# Fitting a minibinder to a surface of mixed charge

A protein surface that mixes acidic, basic and greasy side chains poses an awkward problem. A binder has to cover the nonpolar parts without stranding a charge away from water or pressing it against another of the same sign. The helical site considered here, on a polymerase beta nucleotidyltransferase domain-containing protein, posed that problem for an 85-residue minibinder.

Target sequence: MKTTEVIGGETNRKNSYVIYESKDMIEMLKSVIREHGEVIAAYLYGSAVQGNMRADSDIDIGILLMDDAVPDYLYTIRMAREIRSRCHLDREVDVRILNRRSIRFLHQVLRYGEIVFVRDERKKVEFETSVIKEYLDFKPFLMEYDRTRRRRLLA

Starting binder: MSINELIDEARAEGSLSELLVLLEEYMAKYGASLSEEEIEAILNKAAEVAGEFFVQHGILKDPKNAEEVAKAYLKNFLREKGLIK

Predicted structure:
């Protein structure tokens, strides 16, 4: 399977409409998100940060909420609209809540995404640590740890 | 061999598995006699190595963040084994 970074080796972010390279736009995005006190951290991910953004590509934003936040079902739509409007974006904004998402999705956000806002560093680190622990538990890394431990204890 | 030398050997091998086993063994043998400051120093050095592993293998992107996450990961690992509080 070909990744978007591998398609022709091209990235037009230097000569295209790469929104995250605008300092004014990124600072406005941080400013909008900061006003939402329930947001612990926010990540920009997808094509916007992988250098393969096309003119019609969505801007993907992942937000980590406080544990006691109770977003209604319109929460992400309202935030996406607010961000698009206040940051003067000419493309769709997709907002996703990161709490209780699949580990495969969350790891993609952490591996390929970029942090754009942090309110609480401790809670962000706790979130990322739990994702990494679960991700490593799935991979065969733990089988190597068990083999190494048995070798050292039995020698 | 000091714990720092053992950690450096795990760094040279690029092996998170060796680092985890080393920490488990050392803390099981000596952890009760270590001060909180000594434990913190060991965790800080081990976190540098584990963080390098996370970046080198594409698990996390930013080295400074990787080191912070690695430290939390190592604390949880040892805590689950009852080797630190």
């Amino acid at each position: 399977m070909k990744t978007t970074e591998v398609i022709g080796g091209e990235t037009n972010r230097k000569n295209s409409y790469v929104i995250y390279e605008s300092k004014d736009m990124i600072e406005m995005l941080k400013s909008v998100i900061r006003e939402h006190g329930e947001v612990i951290a926010a990540y920009l991910y997808g094509s916007a940060v992988q250098g393969n953004m096309r003119a019609d590509s969505d801007i993907d934003i992942g937000i980590l909420l406080m544990d006691d936040a109770v977003p209604d079902y319109l929460y992400t739509i309202r935030m996406a609209r607010e961000i698009r409007s206040r940051c003067h974006l000419d493309r769709e904004v997709d907002v996703r809540i990161l709490n209780r998402r699949s580990i495969r999705f969350l790891h993609q956000v952490l591996r390929y995404g970029e942090i754009v806002f942090v309110r609480d560093e401790r809670k962000k680190v706790e979130f990322e640590t739990s994702v990494i622990k679960e991700y490593l538990d799935f991979k065969p890394f733990l089988m190597e740890y068990d083999r190494t431990r048995r070798r050292r204890l039995l020698a | 061999m000091s714990i720092n030398e053992l950690i450096d050997e795990a760094r040279a091998e690029g092996s998170l598995s060796e680092l985890l086993v080393l920490l488990e063994e050392y803390m099981a043998k000596y952890g009760a006699s270590l001060s909180e400051e000594e434990i913190e120093a060991i965790l800080n050095k081990a976190a540098e190595v584990a963080g390098e592993f996370f970046v080198q293998h594409g698990i996390l992107k930013d080295p400074k963040n990787a080191e912070e996450v690695a430290k939390a990961y190592l604390k949880n690992f040892l805590r689950e084994k009852g080797l630190i509080k």

Every structure and binding outcome below was computed, not measured. Each candidate was made from the working design, meaning the best one so far, and compared with it. Residues numbered above 100 belong to the target, and all others mentioned belong to the binder.

## 1. E25->D

Predicted affinity with E25->D was essentially unaltered. In the binder's second helix, E25 had rested against target R152 and formed a salt bridge with it. The shorter aspartate gave up the packing but kept the charge pair, suggesting that the extra reach mattered little. The starting binder remained the working design.

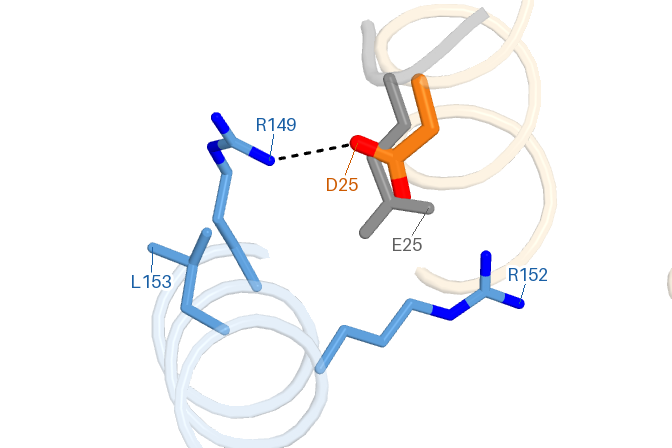
E25->D beside target R149, R152 and L153, with the old side chain in gray, the new one in orange and target residues in blue. Here and below, any dashes link polar atoms that lie close in one sampled model; the text goes by what most predictions agree on, which may be fewer bonds.

## 2. V21->K/A72->R

The modelled interface with V21->K/A72->R was far better than the working design's, and both mutations were carried forward. In helix 4, A72 had touched only target T129. Arginine kept that contact, reached V125 and formed a salt bridge with E126, despite lying near the positive R122.

In helix 2, V21 had nestled against target Y145, T148, R149 and R152, whereas lysine found no lasting partner. The binder shifted, losing the salt bridges from E18 to R151 and R152 and the contact between L20 and Y145. This candidate alone could not divide the credit between the mutations.

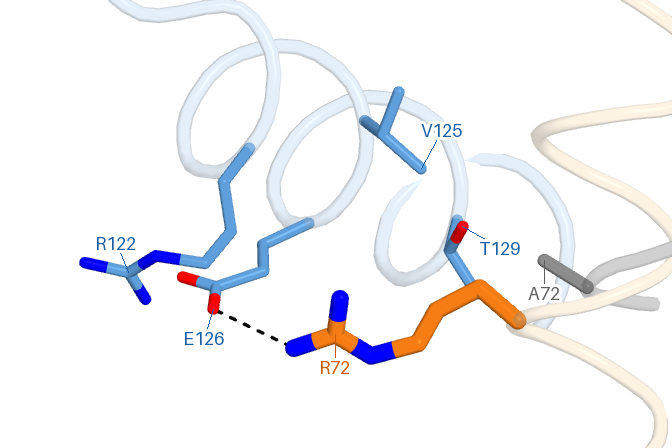
A72->R with target R122, V125, E126 and T129.

## 3. N65->T

With N65->T, the working design was predicted to remain the better binder by far. N65, in helix 4, had hydrogen-bonded to target K124 and E128. Threonine only grazed E128, and the binder moved, bringing V69 against I132. An amide can donate and accept hydrogen bonds at a distance that threonine's hydroxyl probably could not span.

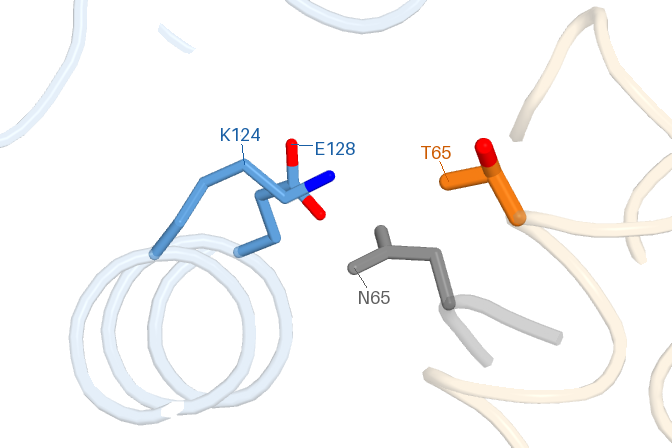
N65->T with target K124 and E128.

## 4. S17->N/F53->V

Computed affinity for S17->N/F53->V was severely compromised. At position 17 in helix 2, asparagine stayed against target M143 but traded serine's hydrogen bond to E144 for one to the M143 backbone. In helix 3, shrinking F53 to valine removed its contact with L142. Binder R72 also moved away from R122. Lost hydrophobic packing was a plausible cause, though neither mutation was tested alone.

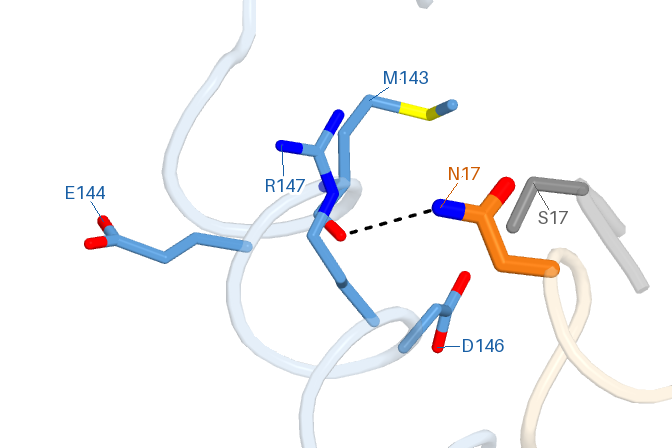
S17->N with target M143, E144, D146 and R147.

## 5. S17->A

The predicted interface with S17->A was about equal to that of the working design, which was retained. Alanine lost the hydrogen bond to target E144 and only brushed that residue and M143. The serine hydroxyl therefore seemed dispensable, and its loss alone was unlikely to explain the previous result.

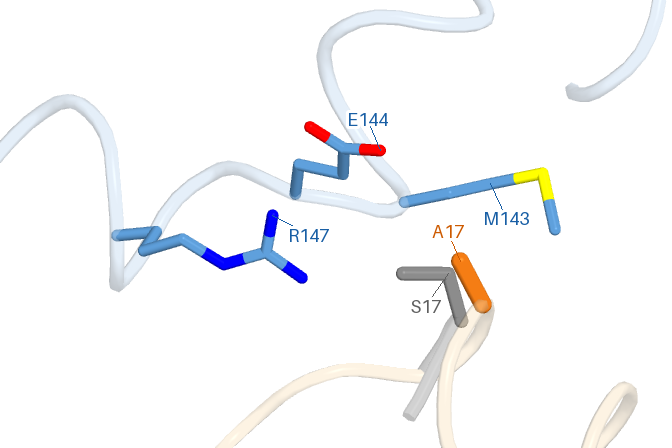
S17->A with target M143, E144 and R147.

## 6. G58->Q/N65->D

Against G58->Q/N65->D, the working design was expected to bind far better. In the loop between helices 3 and 4, Q58 kept glycine's backbone hydrogen bond to target R111 and added packing and side-chain hydrogen bonding. D65 replaced asparagine's hydrogen bonds with a salt bridge to K124, but put a negative charge beside E128. That repulsion, or the loss of glycine's backbone freedom, may have outweighed the new contacts.

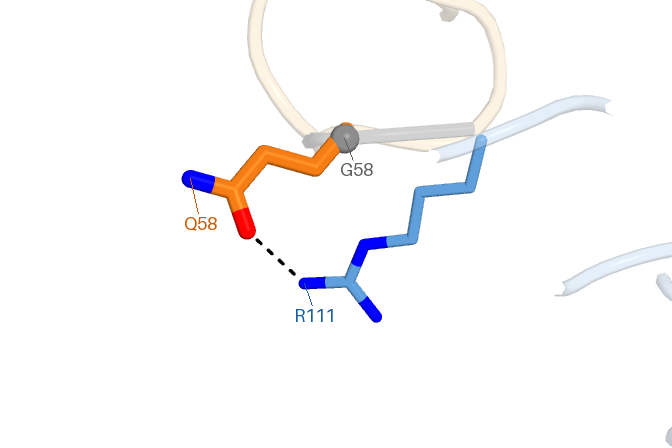
G58->Q with target R111.

## 7. L22->I

L22->I left predicted affinity about the same and was not kept. Neither side chain at this helix 2 position made sustained contact with the target, so the swap between similar hydrophobic residues presumably had little to disturb.

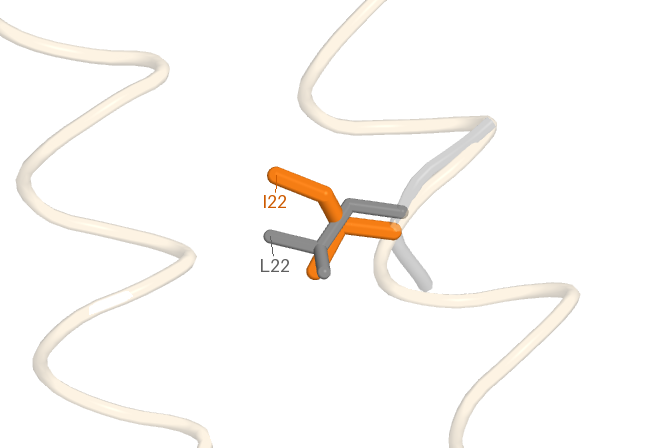
L22->I, with no target residue close enough to be drawn.

## 8. V69->S

The computed interface with V69->S was far worse than the working design's. V69, in helix 4, had packed against target E128 and T129. With serine, the binder could not be placed reliably, leaving no new contacts to interpret. Even polar residues offer carbon atoms to pack against, and valine probably covered these better than a small hydroxyl side chain could.

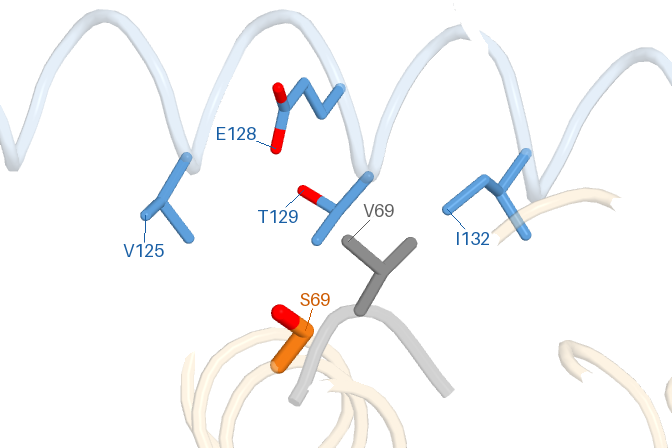
V69->S with target V125, E128, T129 and I132.

## 9. E68->K

With E68->K, the candidate was predicted to outperform the working design, and took its place. E68, in helix 4, had touched target V125 while sitting near the similarly negative E121. Lysine gave up the V125 contact and formed a salt bridge with E121. Turning repulsion into attraction was the likely source of the gain.

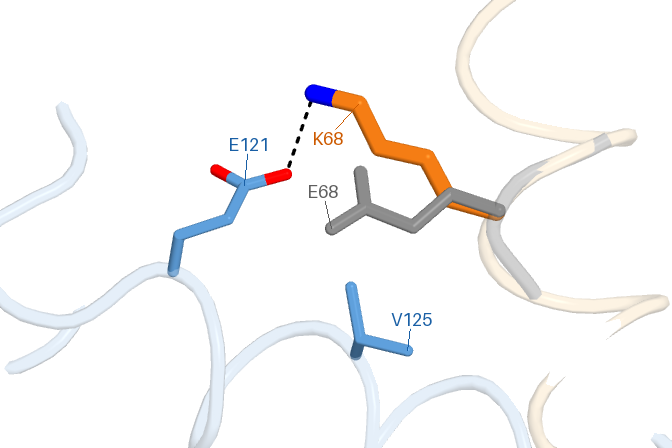
E68->K with target E121 and V125.

## 10. K21->V

Predicted affinity fell with K21->V, so lysine stayed. Where lysine had no stable partner, valine recovered its packing against target Y145, T148, R149 and R152. The binder shifted: S17 settled against E144 and Y145, and E18 paired with R151, but L16 left M143 and F53 left L142.

This reversal showed that position 21 mattered even with R72 present. Lysine may have helped indirectly, by disfavoring a pose that would put it among the target's arginines.

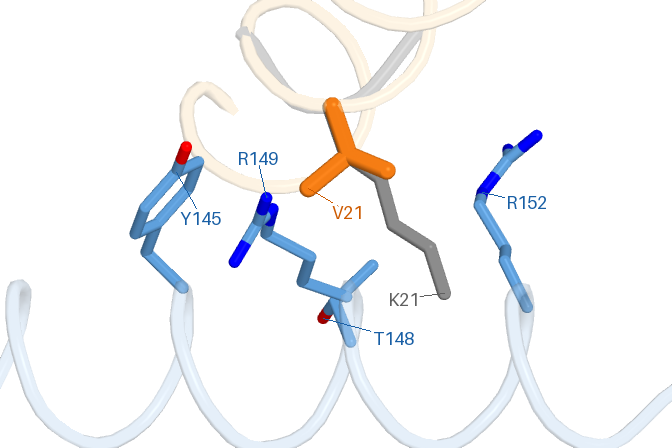
K21->V with target Y145, T148, R149 and R152, the old binder laid onto the new pose.

## 11. V69->Y

The modelled interface with V69->Y was far poorer than the working design's. Tyrosine exchanged valine's contact with target T129 for V125 and I132, and both touched and hydrogen-bonded to E128. As the binder moved, L16 met L136, I59 met Y135 and the G58 backbone bonded to H107. However, F53 lost L142, L60 lost L110 and N65 lost its bond to K124. The ring apparently needed more room than the existing pose allowed.

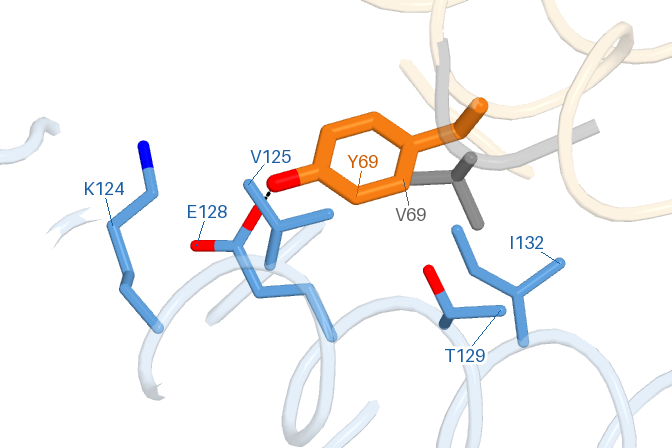
V69->Y with target K124, V125, E128, T129 and I132.

## 12. A12->K

A binder carrying A12->K was expected to match the working design, which stayed in place. A12, in helix 1, had no regular target contact, and lysine merely skimmed R150. The position was probably too peripheral for the added charge to matter.

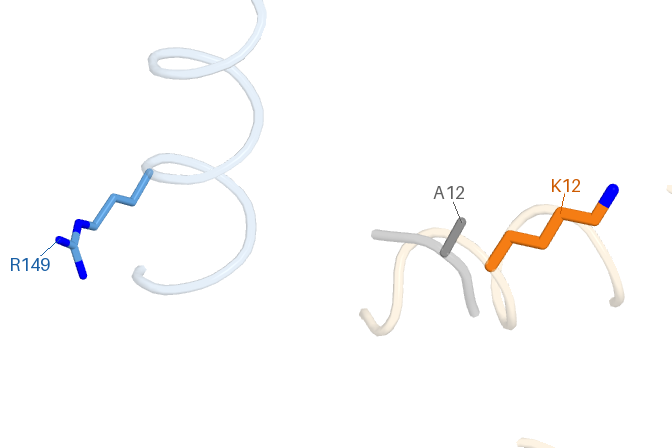
A12->K with target R149.

## 13. A12->L/E13->H

Computed affinity for A12->L/E13->H was roughly unchanged, and neither mutation was kept. Leucine gained a glancing contact with target R149 that alanine had lacked. Next door in helix 1, histidine lay against R151, replacing glutamate's faint contacts with Y145, D146, R149 and R150. This edge of the interface again seemed to contribute little.

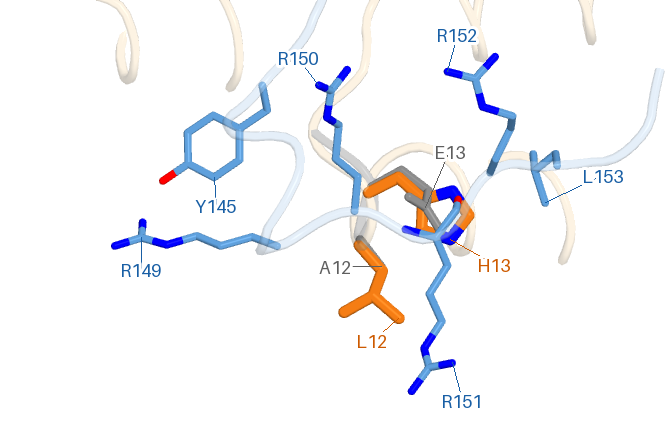
A12->L/E13->H with target Y145, R149, R150, R151, R152 and L153.

## 14. I59->L

The predicted interface with I59->L was better than the working design's, and the mutation was carried forward. In the loop after helix 3, I59 had packed against target I132 and made a backbone hydrogen bond to H107. Leucine lay against Y135 instead. The two side chains are the same size, but leucine branches farther from the backbone, which may have suited the aromatic surface.

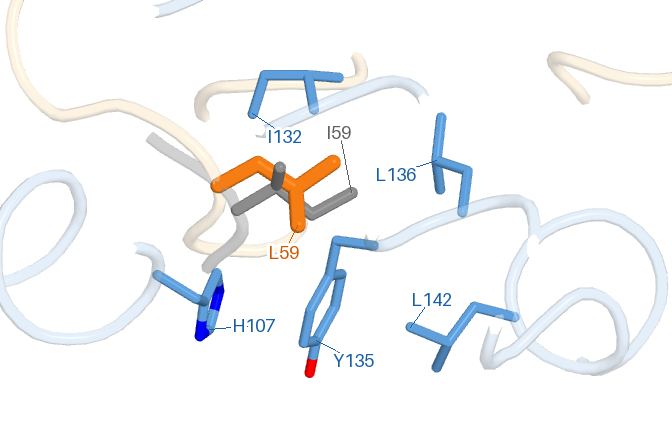
I59->L with target H107, I132, Y135, L136 and L142.

## 15. F54->P/H57->Q

With F54->P/H57->Q, the working design was predicted to remain much the stronger binder. In helix 3, F54 had covered target I132, while H57 had no persistent partner. The candidate yielded no trustworthy pose. Proline removes the aromatic ring and tends to break helices, making it the likelier culprit, although the pair was not separated.

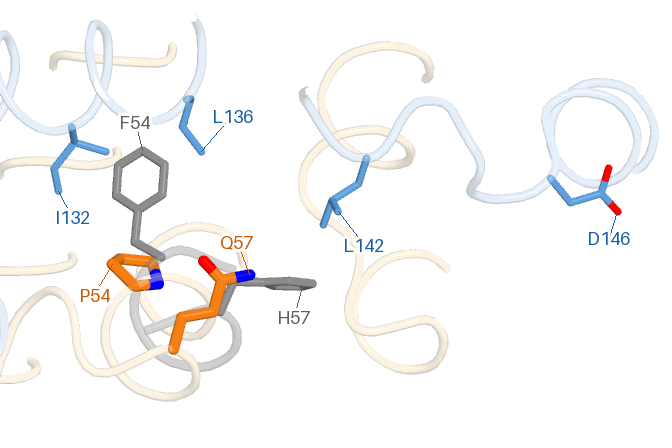
F54->P/H57->Q with target I132, L136, L142 and D146.

## 16. S15->I

Predicted affinity dropped sharply with S15->I. In the loop before helix 2, serine had lightly touched target M143. Isoleucine made no lasting contact, and the binder adopted a different pose. So faint a contact did not explain the loss; perhaps the loop could not accommodate a bulky, branched residue.

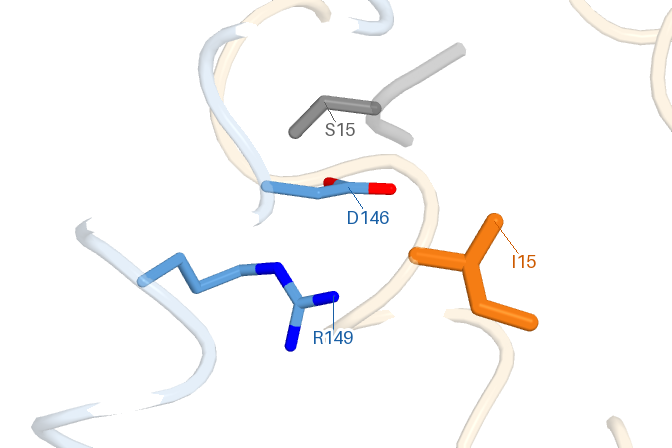
S15->I with target D146 and R149, the old binder laid onto the new pose.

## 17. L60->F/K68->R

The computed interface with L60->F/K68->R was far worse than the working design's. In the loop, F60 retained leucine's contacts with target L110 and I132 and added E128. In helix 4, R68 preserved the salt bridge to E121 but approached the positive K124. Crowding by the ring, charge repulsion or both could have been responsible.

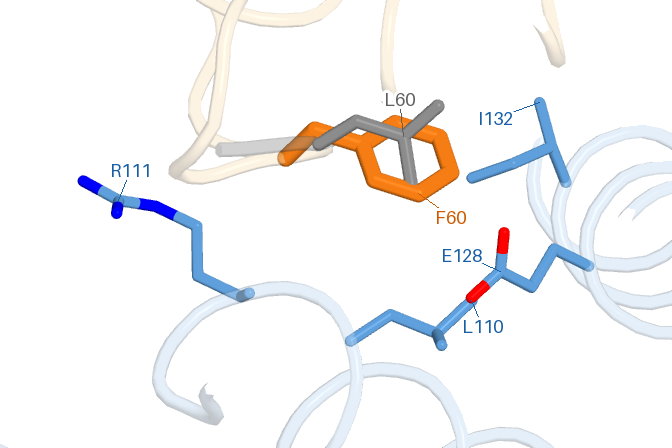
L60->F with target L110, R111, E128 and I132.

## 18. E18->K

A binder with E18->K was expected to match the working design, so the mutation was not kept. E18, in helix 2, had lost its salt bridges when the pose shifted in candidate 2. Neither it nor lysine now engaged the target, which likely explained why reversing the charge was tolerated.

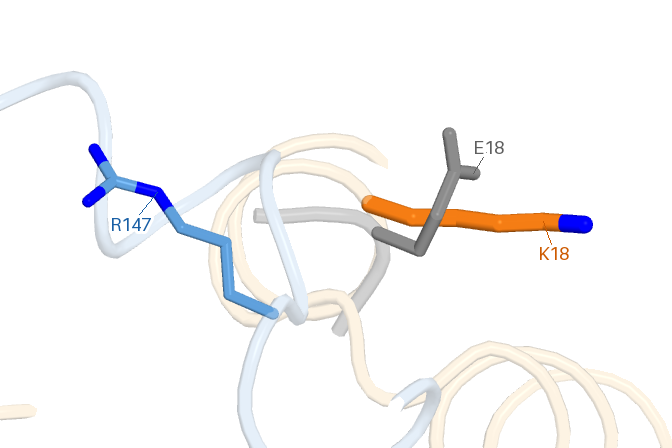
E18->K with target R147.

## The resulting design

The best design was candidate 14, carrying V21->K/I59->L/E68->K/A72->R. It was predicted to bind far better than the start, with a confidently modelled interface.

Final sequence: MSINELIDEARAEGSLSELLKLLEEYMAKYGASLSEEEIEAILNKAAEVAGEFFVQHGLLKDPKNAEKVAKRYLKNFLREKGLIK

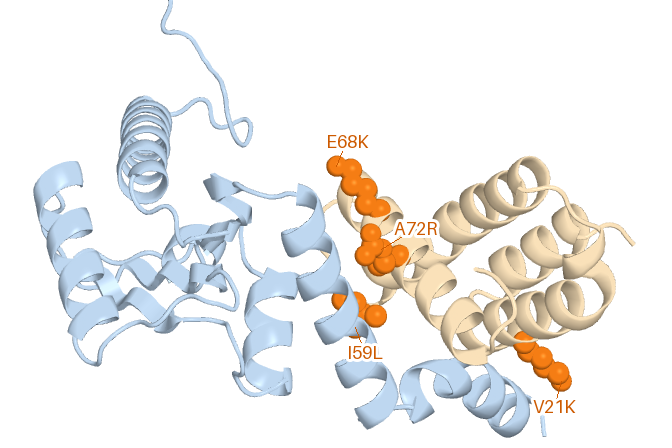
The final complex, with the target in pale blue, the binder in pale orange and side chains that differ from the start as orange spheres.

## What this target wants from a binder

Along binder helix 4, the predictions favored complementary chemistry: lysine at 68 facing target E121, a neutral amide at 65 bridging K124 and E128, and a compact hydrophobic valine at 69 against E128 and T129. Arginine at 72 paired with E126, though its contribution was never isolated, and Y73 lay against K133 and L136.

The favored design also covered the target's nonpolar patch, with F54 on I132, L60 on L110 and I132, and leucine preferred to isoleucine at 59, beside Y135. Nearby, the G58 backbone bonded to H107 and K61 paired with E114. In helix 2, L16 and S17 rested on M143, and lysine was preferred to valine at 21 despite making no stable contact.

The predictions argued against an acid at 68, threonine at 65, either a small polar residue or a large ring at 69, and isoleucine at 15. Paired mutations cast less certain doubt on proline at 54, valine at 53, aspartate at 65 and larger residues at 58, 60 and 68. Above all, they favored fit in shape and charge over extra contacts that pulled the binder away from its existing ones.